# Nanobody substitutions against Truepera radiovictrix phosphoglycerate mutase

Target, phosphoglycerate mutase from Truepera radiovictrix: MASLELWLVCHGETPWSREGRAQGQSDPPLSELGVRQAELLGRRLASTPFDEVYASDLARARYTARLALPAAEIKLDARLREMHFGAWEGKVWSSLEEDDRRALERWRQDPYRCRAPGGESYEDVLKRVSAWLTELPPSGRVIAFTHGGAVRCALYRFTGLPQGASWRFQIDTGSVTRLVIGPGGTVVSAVNDTAHLR

Starting nanobody, numbered sequentially along the chain: DVQLVESGGGLVQPGGSLRLSCAASGDTFNIIAMGWYRQAPGKQRELVATIERDGSTIYADSVKGRFTISRDNAKNTVYLQMNSLRPEDTAVYYCNAEDIGSGGRAKQYWGQGTLVTVSS

Predicted structure:
């Protein structure tokens, strides 16, 4: 029976990653390291054909895709964006004022149900990522350039793990996570693979 | 439809400079980014530099510090100033424009390419 091989890439590093700033749907560009990560990923991908190439329309994901697969036609899809962090966007996580710090602590207890102030929850992200997943072909090889939150939502959707468990996966910038989705179920064949980044 | 016309390629000695330009015409209202890609003989096309409508820029690691992309929004024209050219910069340079059409799906437009040869 035919299966879908799904490759999920977390975008390359940005200055906000390095500064520890909340970056959801704010649109910081790739850092120099992020560009290098995307180019190293491109070398890994050079021998792998993909039937379809998707990316979040946020710059950090879009340019990771363009640097890694410069010849590919890339289908931009806003459903692949990171969680909208609302009032937290752009703030340094370690320097939040008291009200925001308490809200963050509540959110960390249940990031799927709790929304960022004026933003999303990971349940909201899961809904839009799942809608995108239902539109994928039933077989072939697809790659999507996205964000850590979306990768975790895909892992949650296909593994049957409790909602909070998806936070136990480390998803580094420039990493590859792979799923094989078929009629007999889904196999997670790689999580957070960074071998190309050395 | 968007048409892209490049100019400024040619033969130059190592250490020299060239300035490429690319003019966009047609239905340019929704162009969100313009840039340059290149393809050397026997190699895959690679991104060189892009500039967003808001002026944000991305450069490939191999050209950072030597190449500068700029944009004249009034003329829908993008420029690539290439300094300190090296033989490995020899390639066909393609102008690219990205347009966000309805439904959030991007279209890419490509120029015909302009040859840059860096040779002693």
């Amino acid at each position: 029976m035919a299966s879908l091989e799904l490759w999920l890439v977390c975008h390359g590093e940005t200055p906000w990653s390095r500064e520890g700033r909340a970056q959801g749907q704010s649109d910081p560009p790739l850092s120099e390291l992020g560009v290098r990560q995307a180019e190293l990923l491109g070398r890994r991908l050079a021998s792998t054909p993909f039937d379809e190439v998707y990316a979040s329309d946020l710059a950090r994901a879009r340019y990771t895709a363009r640097l890694a697969l410069p010849a590919a036609e890339i289908k931009l899809d806003a459903r692949l964006r990171e969680m909208h962090f609302g009032a937290w966007e752009g703030k340094v996580w370690s320097s939040l004022e008291e009200d925001d710090r308490r809200a963050l602590e509540r959110w960390r207890q249940d990031p799927y149900r709790c929304r960022a102030p004026g933003g999303e929850s990971y349940e909201d992200v899961l809904k839009r990522v799942s809608a995108w997943l239902t539109e994928l072909p039933p077989s072939g090889r697809v790659i999507a350039f996205t964000h850590g939150g979306a990768v975790r939502c895909a892992l949650y959707r296909f593994t049957g793990l409790p909602q909070g468990a998806s936070w136990r996966f480390q998803i580094d910038t420039g990493s590859v996570t792979r799923l094989v989705i078929g009629p007999g179920g889904t196999v997670v064949s790689a999580v957070n693979d960074t071998a190309h980044l050395r | 439809d968007v048409q892209l016309v490049e100019s400024g390629g040619g033969l130059v000695q190592p250490g020299g400079s060239l300035r490429l330009s690319c003019a966009a015409s047609g239905d340019t209202f929704n162009i969100i980014a313009m840039g340059w890609y290149r393809q050397a003989p026997g190699k895959q096309r690679e991104l060189v530099a892009t500039i967003e409508r808001d002026g944000s820029t991305i450069y490939a690691d191999s050209v950072k510090g030597r190449f500068t992309i700029s944009r004249d929004n009034a003329k829908n024209t993008v420029y690539l100033q290439m300094n300190s050219l090296r033989p490995e910069d020899t390639a066909v340079y393609y102008c690219n424009a990205e347009d966000i059409g309805s439904g959030g799906r991007a279209k890419q437009y490509w120029g015909q390419g302009t040859l840059v040869t860096v040779s002693s």

All structures and binding outcomes described here are computed, not measured.

## 1. Tyr59Ala/Glu98Ser

The starting nanobody is the first working design. Its Tyr59, in CDR2, grazes target Val35, and its Glu98, in CDR3, forms salt bridges with target Arg62 and Arg66. Once Tyr59Ala/Glu98Ser is made, the predicted interaction is severely undermined, and the pair is dropped. No reliable pose emerges. Serine cannot balance the arginines' charge, a plausible cause, although losing the tyrosine ring may also matter.

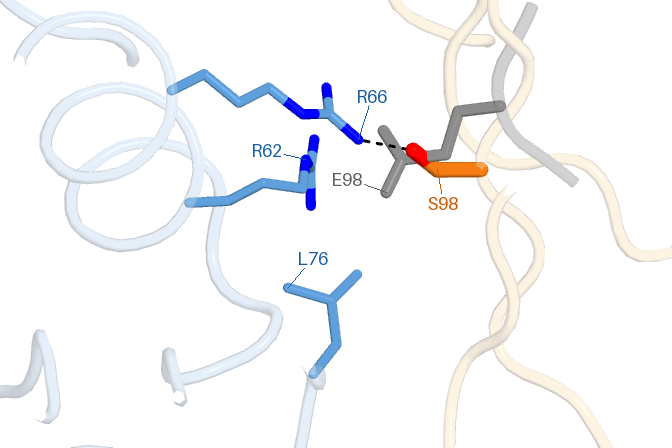
Glu98Ser beside target Arg62, Arg66 and Leu76, with the old side chain in gray, the new one in orange and target residues in blue. Throughout, dashed lines are the polar contacts of just the one model drawn; the text goes by what most predictions agree on, which may be fewer bonds.

## 2. Ala33Asn/Glu98Arg

Binder Ala33, in CDR1, lightly touches target Tyr63, while Glu98 pairs with the target arginines. With Ala33Asn/Glu98Arg, the binder likely ranks far below the working design. The variant cannot be placed with confidence and is discarded. Arg98 would bring positive charge to an already positive patch, so repulsion may contribute.

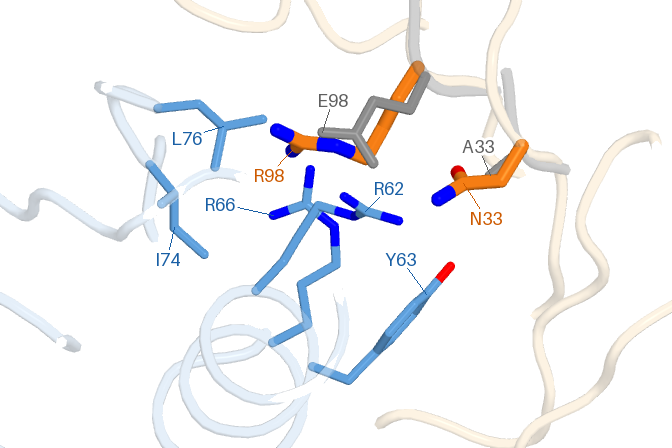
Ala33Asn/Glu98Arg laid onto the earlier pose, near target Arg62, Tyr63 and Arg66.

## 3. Ile58Val/Glu98Asp

Binder Ile58, in CDR2, rests against target Tyr63. Both it and the salt-bridging Glu98 are shortened by one carbon. Under Ile58Val/Glu98Asp, predicted affinity falls sharply, and neither substitution is kept. The pose is uncertain. Aspartate preserves the charge but may not reach the target arginines, though its effect cannot be separated from that of valine.

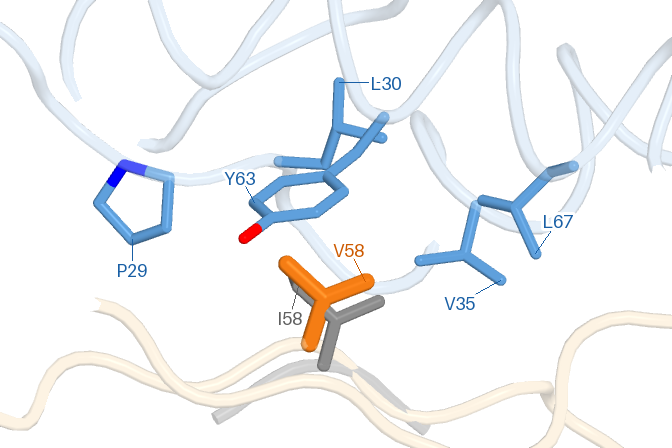
Ile58Val among target Leu30, Val35, Tyr63 and Leu67.

## 4. Ile58Val/Gln108Glu

The same shortening beside target Tyr63 is combined with a substitution at binder Gln108, a CDR3 residue lying against target Arg66. Once Ile58Val/Gln108Glu is made, the modelled interaction is greatly weakened, so the working design stands. No dependable pose results. An acid might be expected to suit Arg66, and the known contacts do not explain the loss.

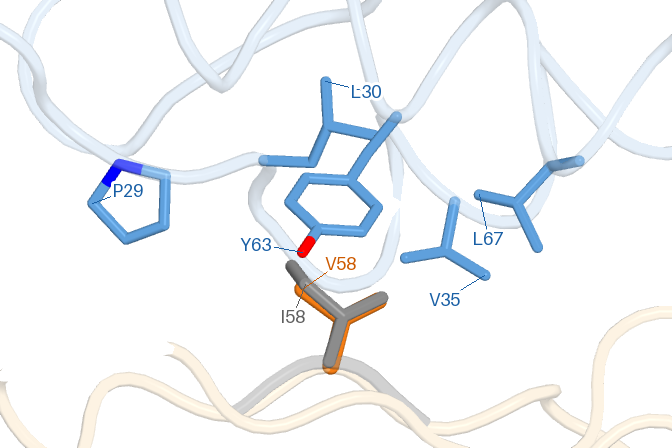
Ile58Val laid onto the earlier pose, near target Leu30, Val35, Tyr63 and Leu67.

## 5. Glu98Gly/Arg105Ser

Binder Glu98 bridges to target Arg62 and Arg66, whereas Arg105, further along CDR3, only brushes target Lys75 and Leu76. With Glu98Gly/Arg105Ser, the binder is predicted to rank far below the working design and is set aside. Its placement is unresolved. Removing the glutamate is the likelier cause, since Arg105 makes so little contact.

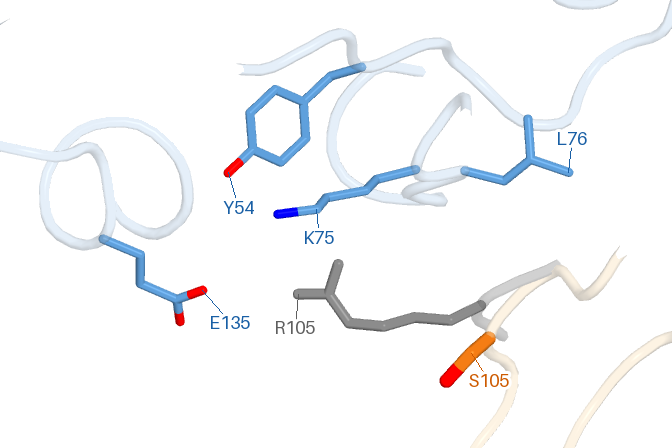
Arg105Ser laid onto the earlier pose, near target Lys75 and Leu76.

## 6. Gly104Tyr/Arg105Tyr

In CDR3, binder Gly104 skims target Leu76, and Arg105 skims Lys75 and Leu76. Under Gly104Tyr/Arg105Tyr, predicted affinity moves downward, and the pair is not retained. There is no trustworthy pose to inspect. Adjacent aromatic rings may crowd the target loop, or CDR3 may need the backbone freedom of glycine.

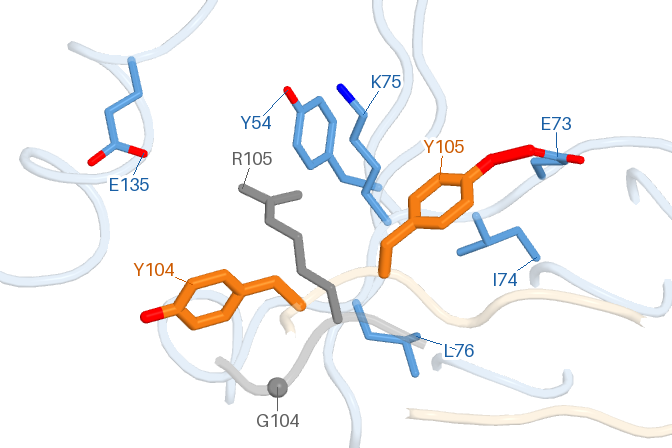
Gly104Tyr/Arg105Tyr near target Ile74, Lys75 and Leu76.

## 7. Ile32Asn/Ile100Leu

Neither binder Ile32, in CDR1, nor Ile100, in CDR3, has a stable contact with the target. Once Ile32Asn/Ile100Leu is made, the predicted interaction is strengthened, and the variant becomes the working design.

Asn32 stays out of contact, but Leu100 packs against target Arg62. Binder Gly104 gains a backbone-to-backbone hydrogen bond with target Leu76, and Gln108 a hydrogen bond to Arg66. Binder Thr50 loses its hydrogen bond to target Tyr63, and Glu98 its salt bridge with Arg62. A better-seated CDR3 may outweigh these losses, though neither substitution can be credited alone.

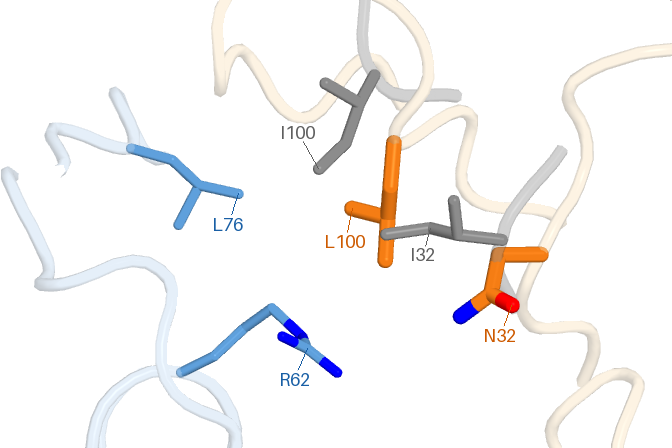
Ile32Asn/Ile100Leu, with target Arg62 and Leu76.

## 8. Glu52Asp/Tyr59Pro

Binder Glu52, in CDR2, forms a salt bridge with target Arg62 and both hydrogen-bonds to and packs against Tyr63. Binder Tyr59 grazes target Val35. With Glu52Asp/Tyr59Pro, the binder likely ranks far below the working design, and both substitutions are dropped. No convincing pose is found. Aspartate may fall short of the glutamate's partners, and proline may distort the binder's strand.

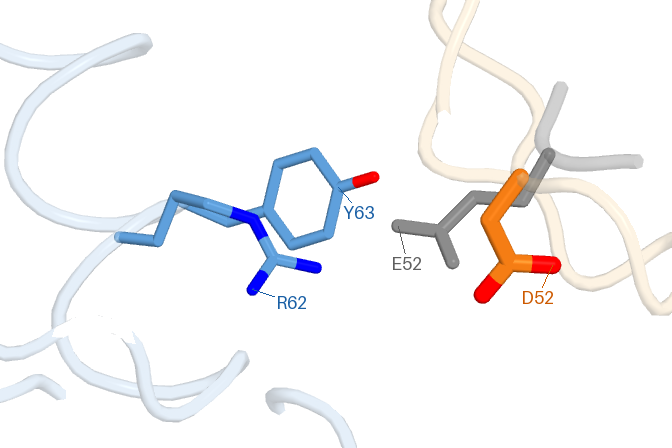
Glu52Asp beside target Arg62 and Tyr63.

## 9. Leu100Glu/Gly104Val

Binder Leu100 lies against target Arg62, and the Gly104 backbone bonds to that of target Leu76. Under Leu100Glu/Gly104Val, computed affinity declines, leaving the working design unchanged.

Glu100 forms a salt bridge with target Arg66 and packs against Leu76. Val104 keeps the backbone bond, but binder Gln108 loses its hydrogen bond to Arg66. The new acid may simply compete for an arginine that is already engaged, while giving up hydrophobic packing on Arg62. Valine may also strain the loop.

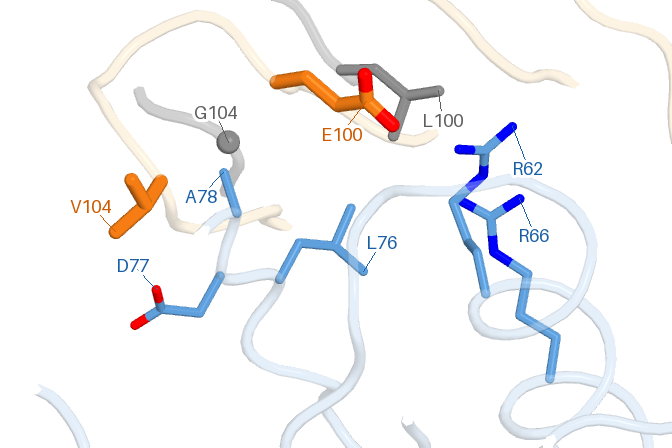
Leu100Glu/Gly104Val near target Arg62, Arg66 and Leu76.

## 10. Ile58Tyr/Gly103Lys

Binder Ile58 now packs against target Val35 as well as Tyr63, and Gly103, in CDR3, has no persistent contact. Once Ile58Tyr/Gly103Lys is made, the predicted interaction is heavily undermined, and the variant is discarded. Its pose is unreliable. Tyrosine may be too large for this hydrophobic patch, and lysine adds positive charge near an arginine-rich surface.

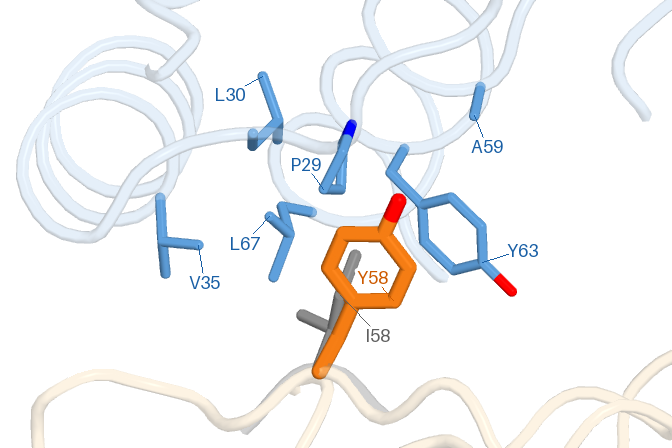
Ile58Tyr among target Leu30, Val35, Tyr63 and Leu67.

## 11. Ile58Leu/Ala106Gly

Binder Ile58 contacts target Val35 and Tyr63, and Ala106, in CDR3, rests on target Leu76. With Ile58Leu/Ala106Gly, the binder likely ranks above the working design, and it takes over that role.

Leu58 extends the packing to target Leu30, while Gly106 only brushes Leu76. Binder Glu98 regains its salt bridge with target Arg62. The backbone bond from binder Gly104 to target Leu76 gives way to one from Gly103 to Ala78. Leucine may fill the patch better and glycine may let CDR3 resettle, but their contributions are not separated.

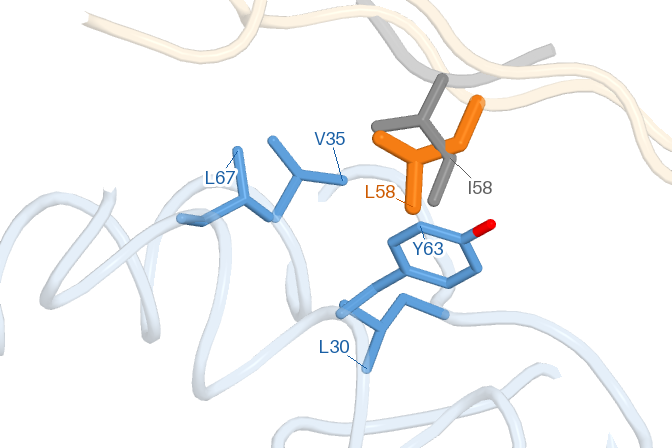
Ile58Leu among target Leu30, Val35, Tyr63 and Leu67.

## 12. Glu52Tyr/Gly104Phe

Binder Glu52 makes polar contacts with target Arg62 and Tyr63, and Gly104 lies loosely beside target Asp57 and Leu76 to Ala78. Under Glu52Tyr/Gly104Phe, predicted affinity drops steeply, and the pair is rejected. The variant has no well-defined pose. Tyrosine forfeits the salt bridge, and phenylalanine may not fit where CDR3 approaches the target backbone.

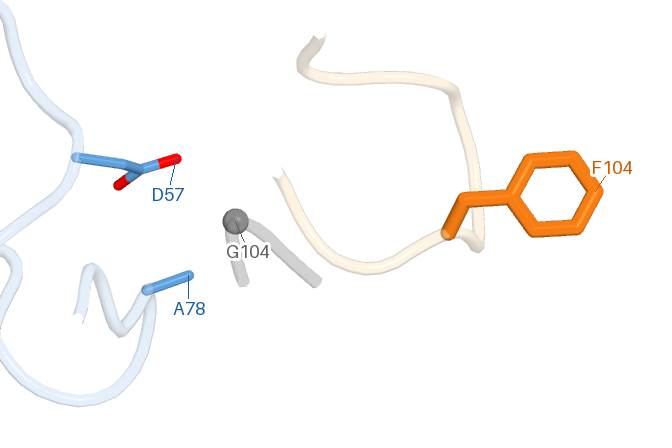
Gly104Phe laid onto the earlier pose, near target Asp57 and Ala78.

## 13. Asp99Arg/Leu100Ile

In CDR3, binder Asp99 has no lasting target contact, and Leu100 packs against target Arg62. Once Asp99Arg/Leu100Ile is made, the predicted interaction is greatly strengthened, and this variant becomes the working design.

Arg99 makes no steady contact either. Ile100 packs against target Asp57, Arg62 and Leu76, and binder framework residue Gln44 now meets target Ala71. Isoleucine is the starting residue at position 100, where it originally had no stable contact, so its fit appears to depend on the substitutions around it. Arg99 may help indirectly by shaping the loop.

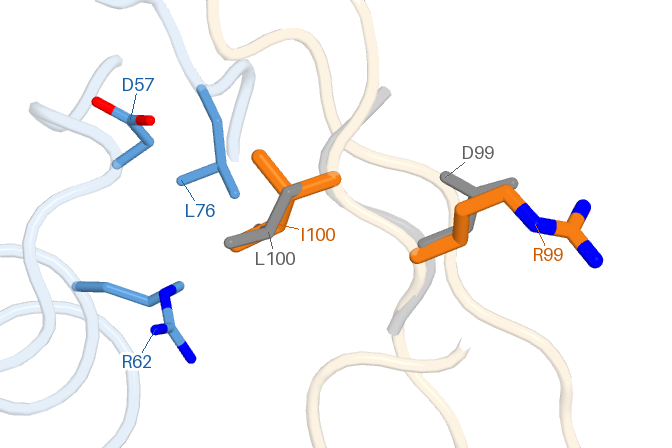
Asp99Arg/Leu100Ile, with target Asp57, Arg62 and Leu76.

## 14. Leu58Val/Gly103Ser

Binder Leu58 now touches target Leu30, Val35, Tyr63 and Leu67, and the Gly103 backbone bonds to target Ala78. With Leu58Val/Gly103Ser, the binder likely ranks alongside the working design, which is retained.

Val58 packs only against Tyr63, and Ser103 preserves the backbone bond. Binder Thr50 recovers its hydrogen bond to target Tyr63, and Ser56 meets target Pro29. However, binder Leu47 loses its packing on target Arg66, and Glu52 nears the like-charged target Asp27. These changes may cancel. Valine is tolerated here, which suggests that the losses in steps 3 and 4 depend on the partner substitutions or the earlier background.

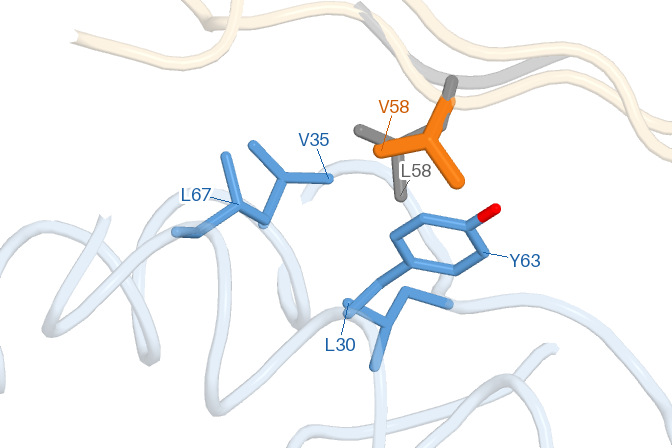
Leu58Val among target Leu30, Val35, Tyr63 and Leu67.

## 15. Glu52Gln/Glu98Asp

Binder Glu52 engages target Arg62 and Tyr63, and Glu98 bridges to Arg62 and Arg66. Under Glu52Gln/Glu98Asp, expected affinity moves far downward, and neither substitution is carried forward. The binder cannot be positioned reliably. Glutamine keeps the length without the charge, and aspartate the charge without the length, so the arginine patch may require both properties.

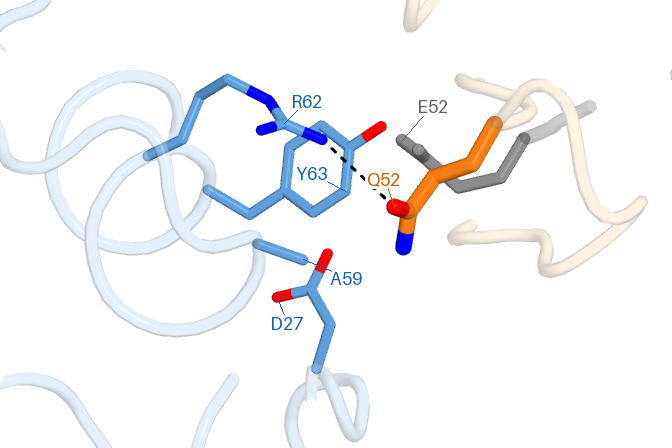
Glu52Gln near target Asp27, Arg62 and Tyr63.

## 16. Asn30Gly/Gly106Ala

Binder Asn30, in CDR1, has no stable target contact, and Gly106 grazes target Leu76. Once Asn30Gly/Gly106Ala is made, the modelled interaction is severely weakened, so the working design stands.

Gly30 makes no steady contact. Ala106 packs against Leu76 again, but the pose shifts, pressing binder Arg105 against the like-charged target Lys75. Binder Ile100 loses its packing on target Arg62, and Gln44 on Ala71, although a like-charge approach between binder Asp61 and target Glu39 is relieved. The methyl group, present in earlier working designs, may no longer suit this CDR3 arrangement. An indirect effect of Gly30 is also possible.

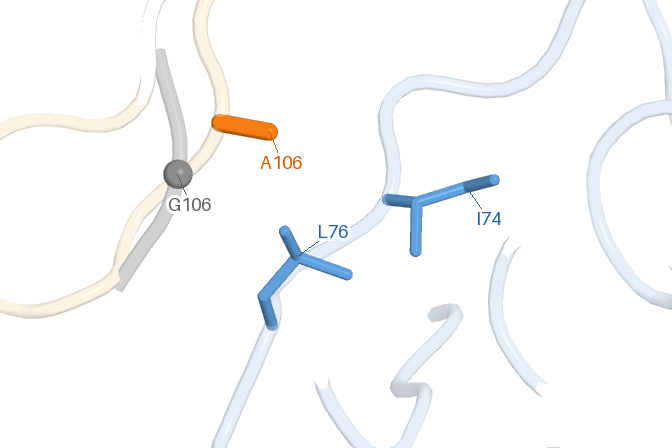
Gly106Ala beside target Ile74 and Leu76.

## 17. Thr50Trp/Glu98Trp

Binder Thr50, in CDR2, sits against target Tyr63, and Glu98 pairs with Arg62 and Arg66. With Thr50Trp/Glu98Trp, the binder is predicted to rank far below the working design and is dropped. No credible pose is obtained. The bulky rings probably crowd the target helix, and Trp98 cannot form salt bridges.

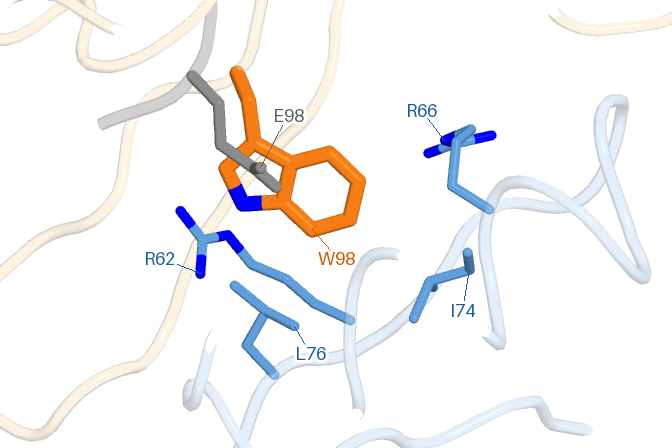
Glu98Trp near target Arg62, Arg66 and Leu76.

## 18. Ala33Asp/Gly106Tyr

Binder Ala33 lightly touches target Arg62 and Tyr63, and Gly106 brushes target Leu76. Under Ala33Asp/Gly106Tyr, predicted affinity falls markedly, and the pair is not kept. The pose is again uncertain. Tyrosine may obstruct the approach to Leu76, and aspartate, despite the nearby arginine, may sit too close to the binder's own glutamates.

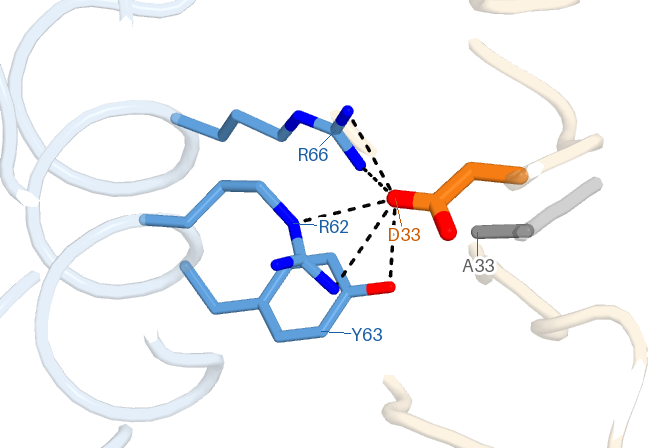
Ala33Asp near target Arg62, Tyr63 and Arg66.

## Final design and target preferences

The best design is that of step 13: DVQLVESGGGLVQPGGSLRLSCAASGDTFNINAMGWYRQAPGKQRELVATIERDGSTLYADSVKGRFTISRDNAKNTVYLQMNSLRPEDTAVYYCNAERIGSGGRGKQYWGQGTLVTVSS

It differs from the start by Ile32Asn/Ile58Leu/Asp99Arg/Ala106Gly. It is predicted to bind far better, with a confidently modelled interface.

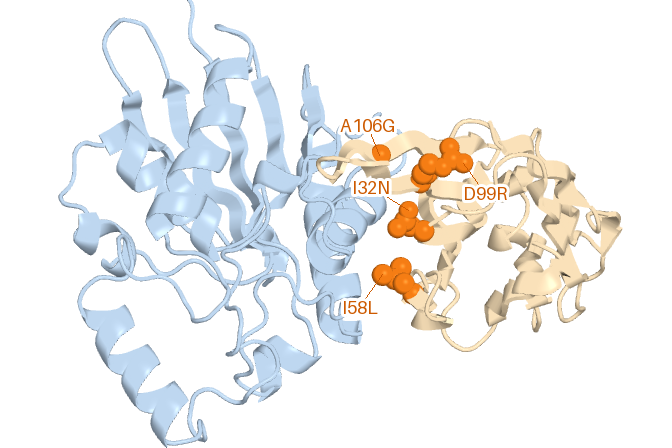
The final complex, with the target in pale blue, the binder in pale orange and side chains that differ from the start as orange spheres.

The predictions favor a binder centered on the target helix bearing Arg62, Tyr63, Arg66 and Leu67. Glutamates at binder positions 52 and 98 supply the charge and reach for its arginines, supported by the hydrogen bond from Gln108 to Arg66. Every variant that replaces either glutamate is predicted to bind far worse, although each also carries another substitution.

Around these charges, the predictions favor medium aliphatic side chains. Leucine at binder position 58 covers target Leu30, Val35, Tyr63 and Leu67, with valine tolerated in one pairing. Isoleucine at position 100 fits among target Asp57, Arg62 and Leu76. Small residues suit the CDR3 tip: glycine or serine at 103, whose backbone bonds to target Ala78, and glycine at 104 and 106.

The binder framework completes the modelled interface, though no step tests it. Its Leu47 packs on the central helix, Asp61 and Lys64 pair with target Arg36 and Glu32, and Gln44 and Arg45 meet target Ala71 and Pro70.

The predictions disfavor shortening, neutralizing or reversing the key glutamates, and adding aromatic bulk against the helix or at the CDR3 tip. Variants with an extra acid at binder position 33, 100 or 108 also fare worse, so negative charge appears useful only where it is precisely placed.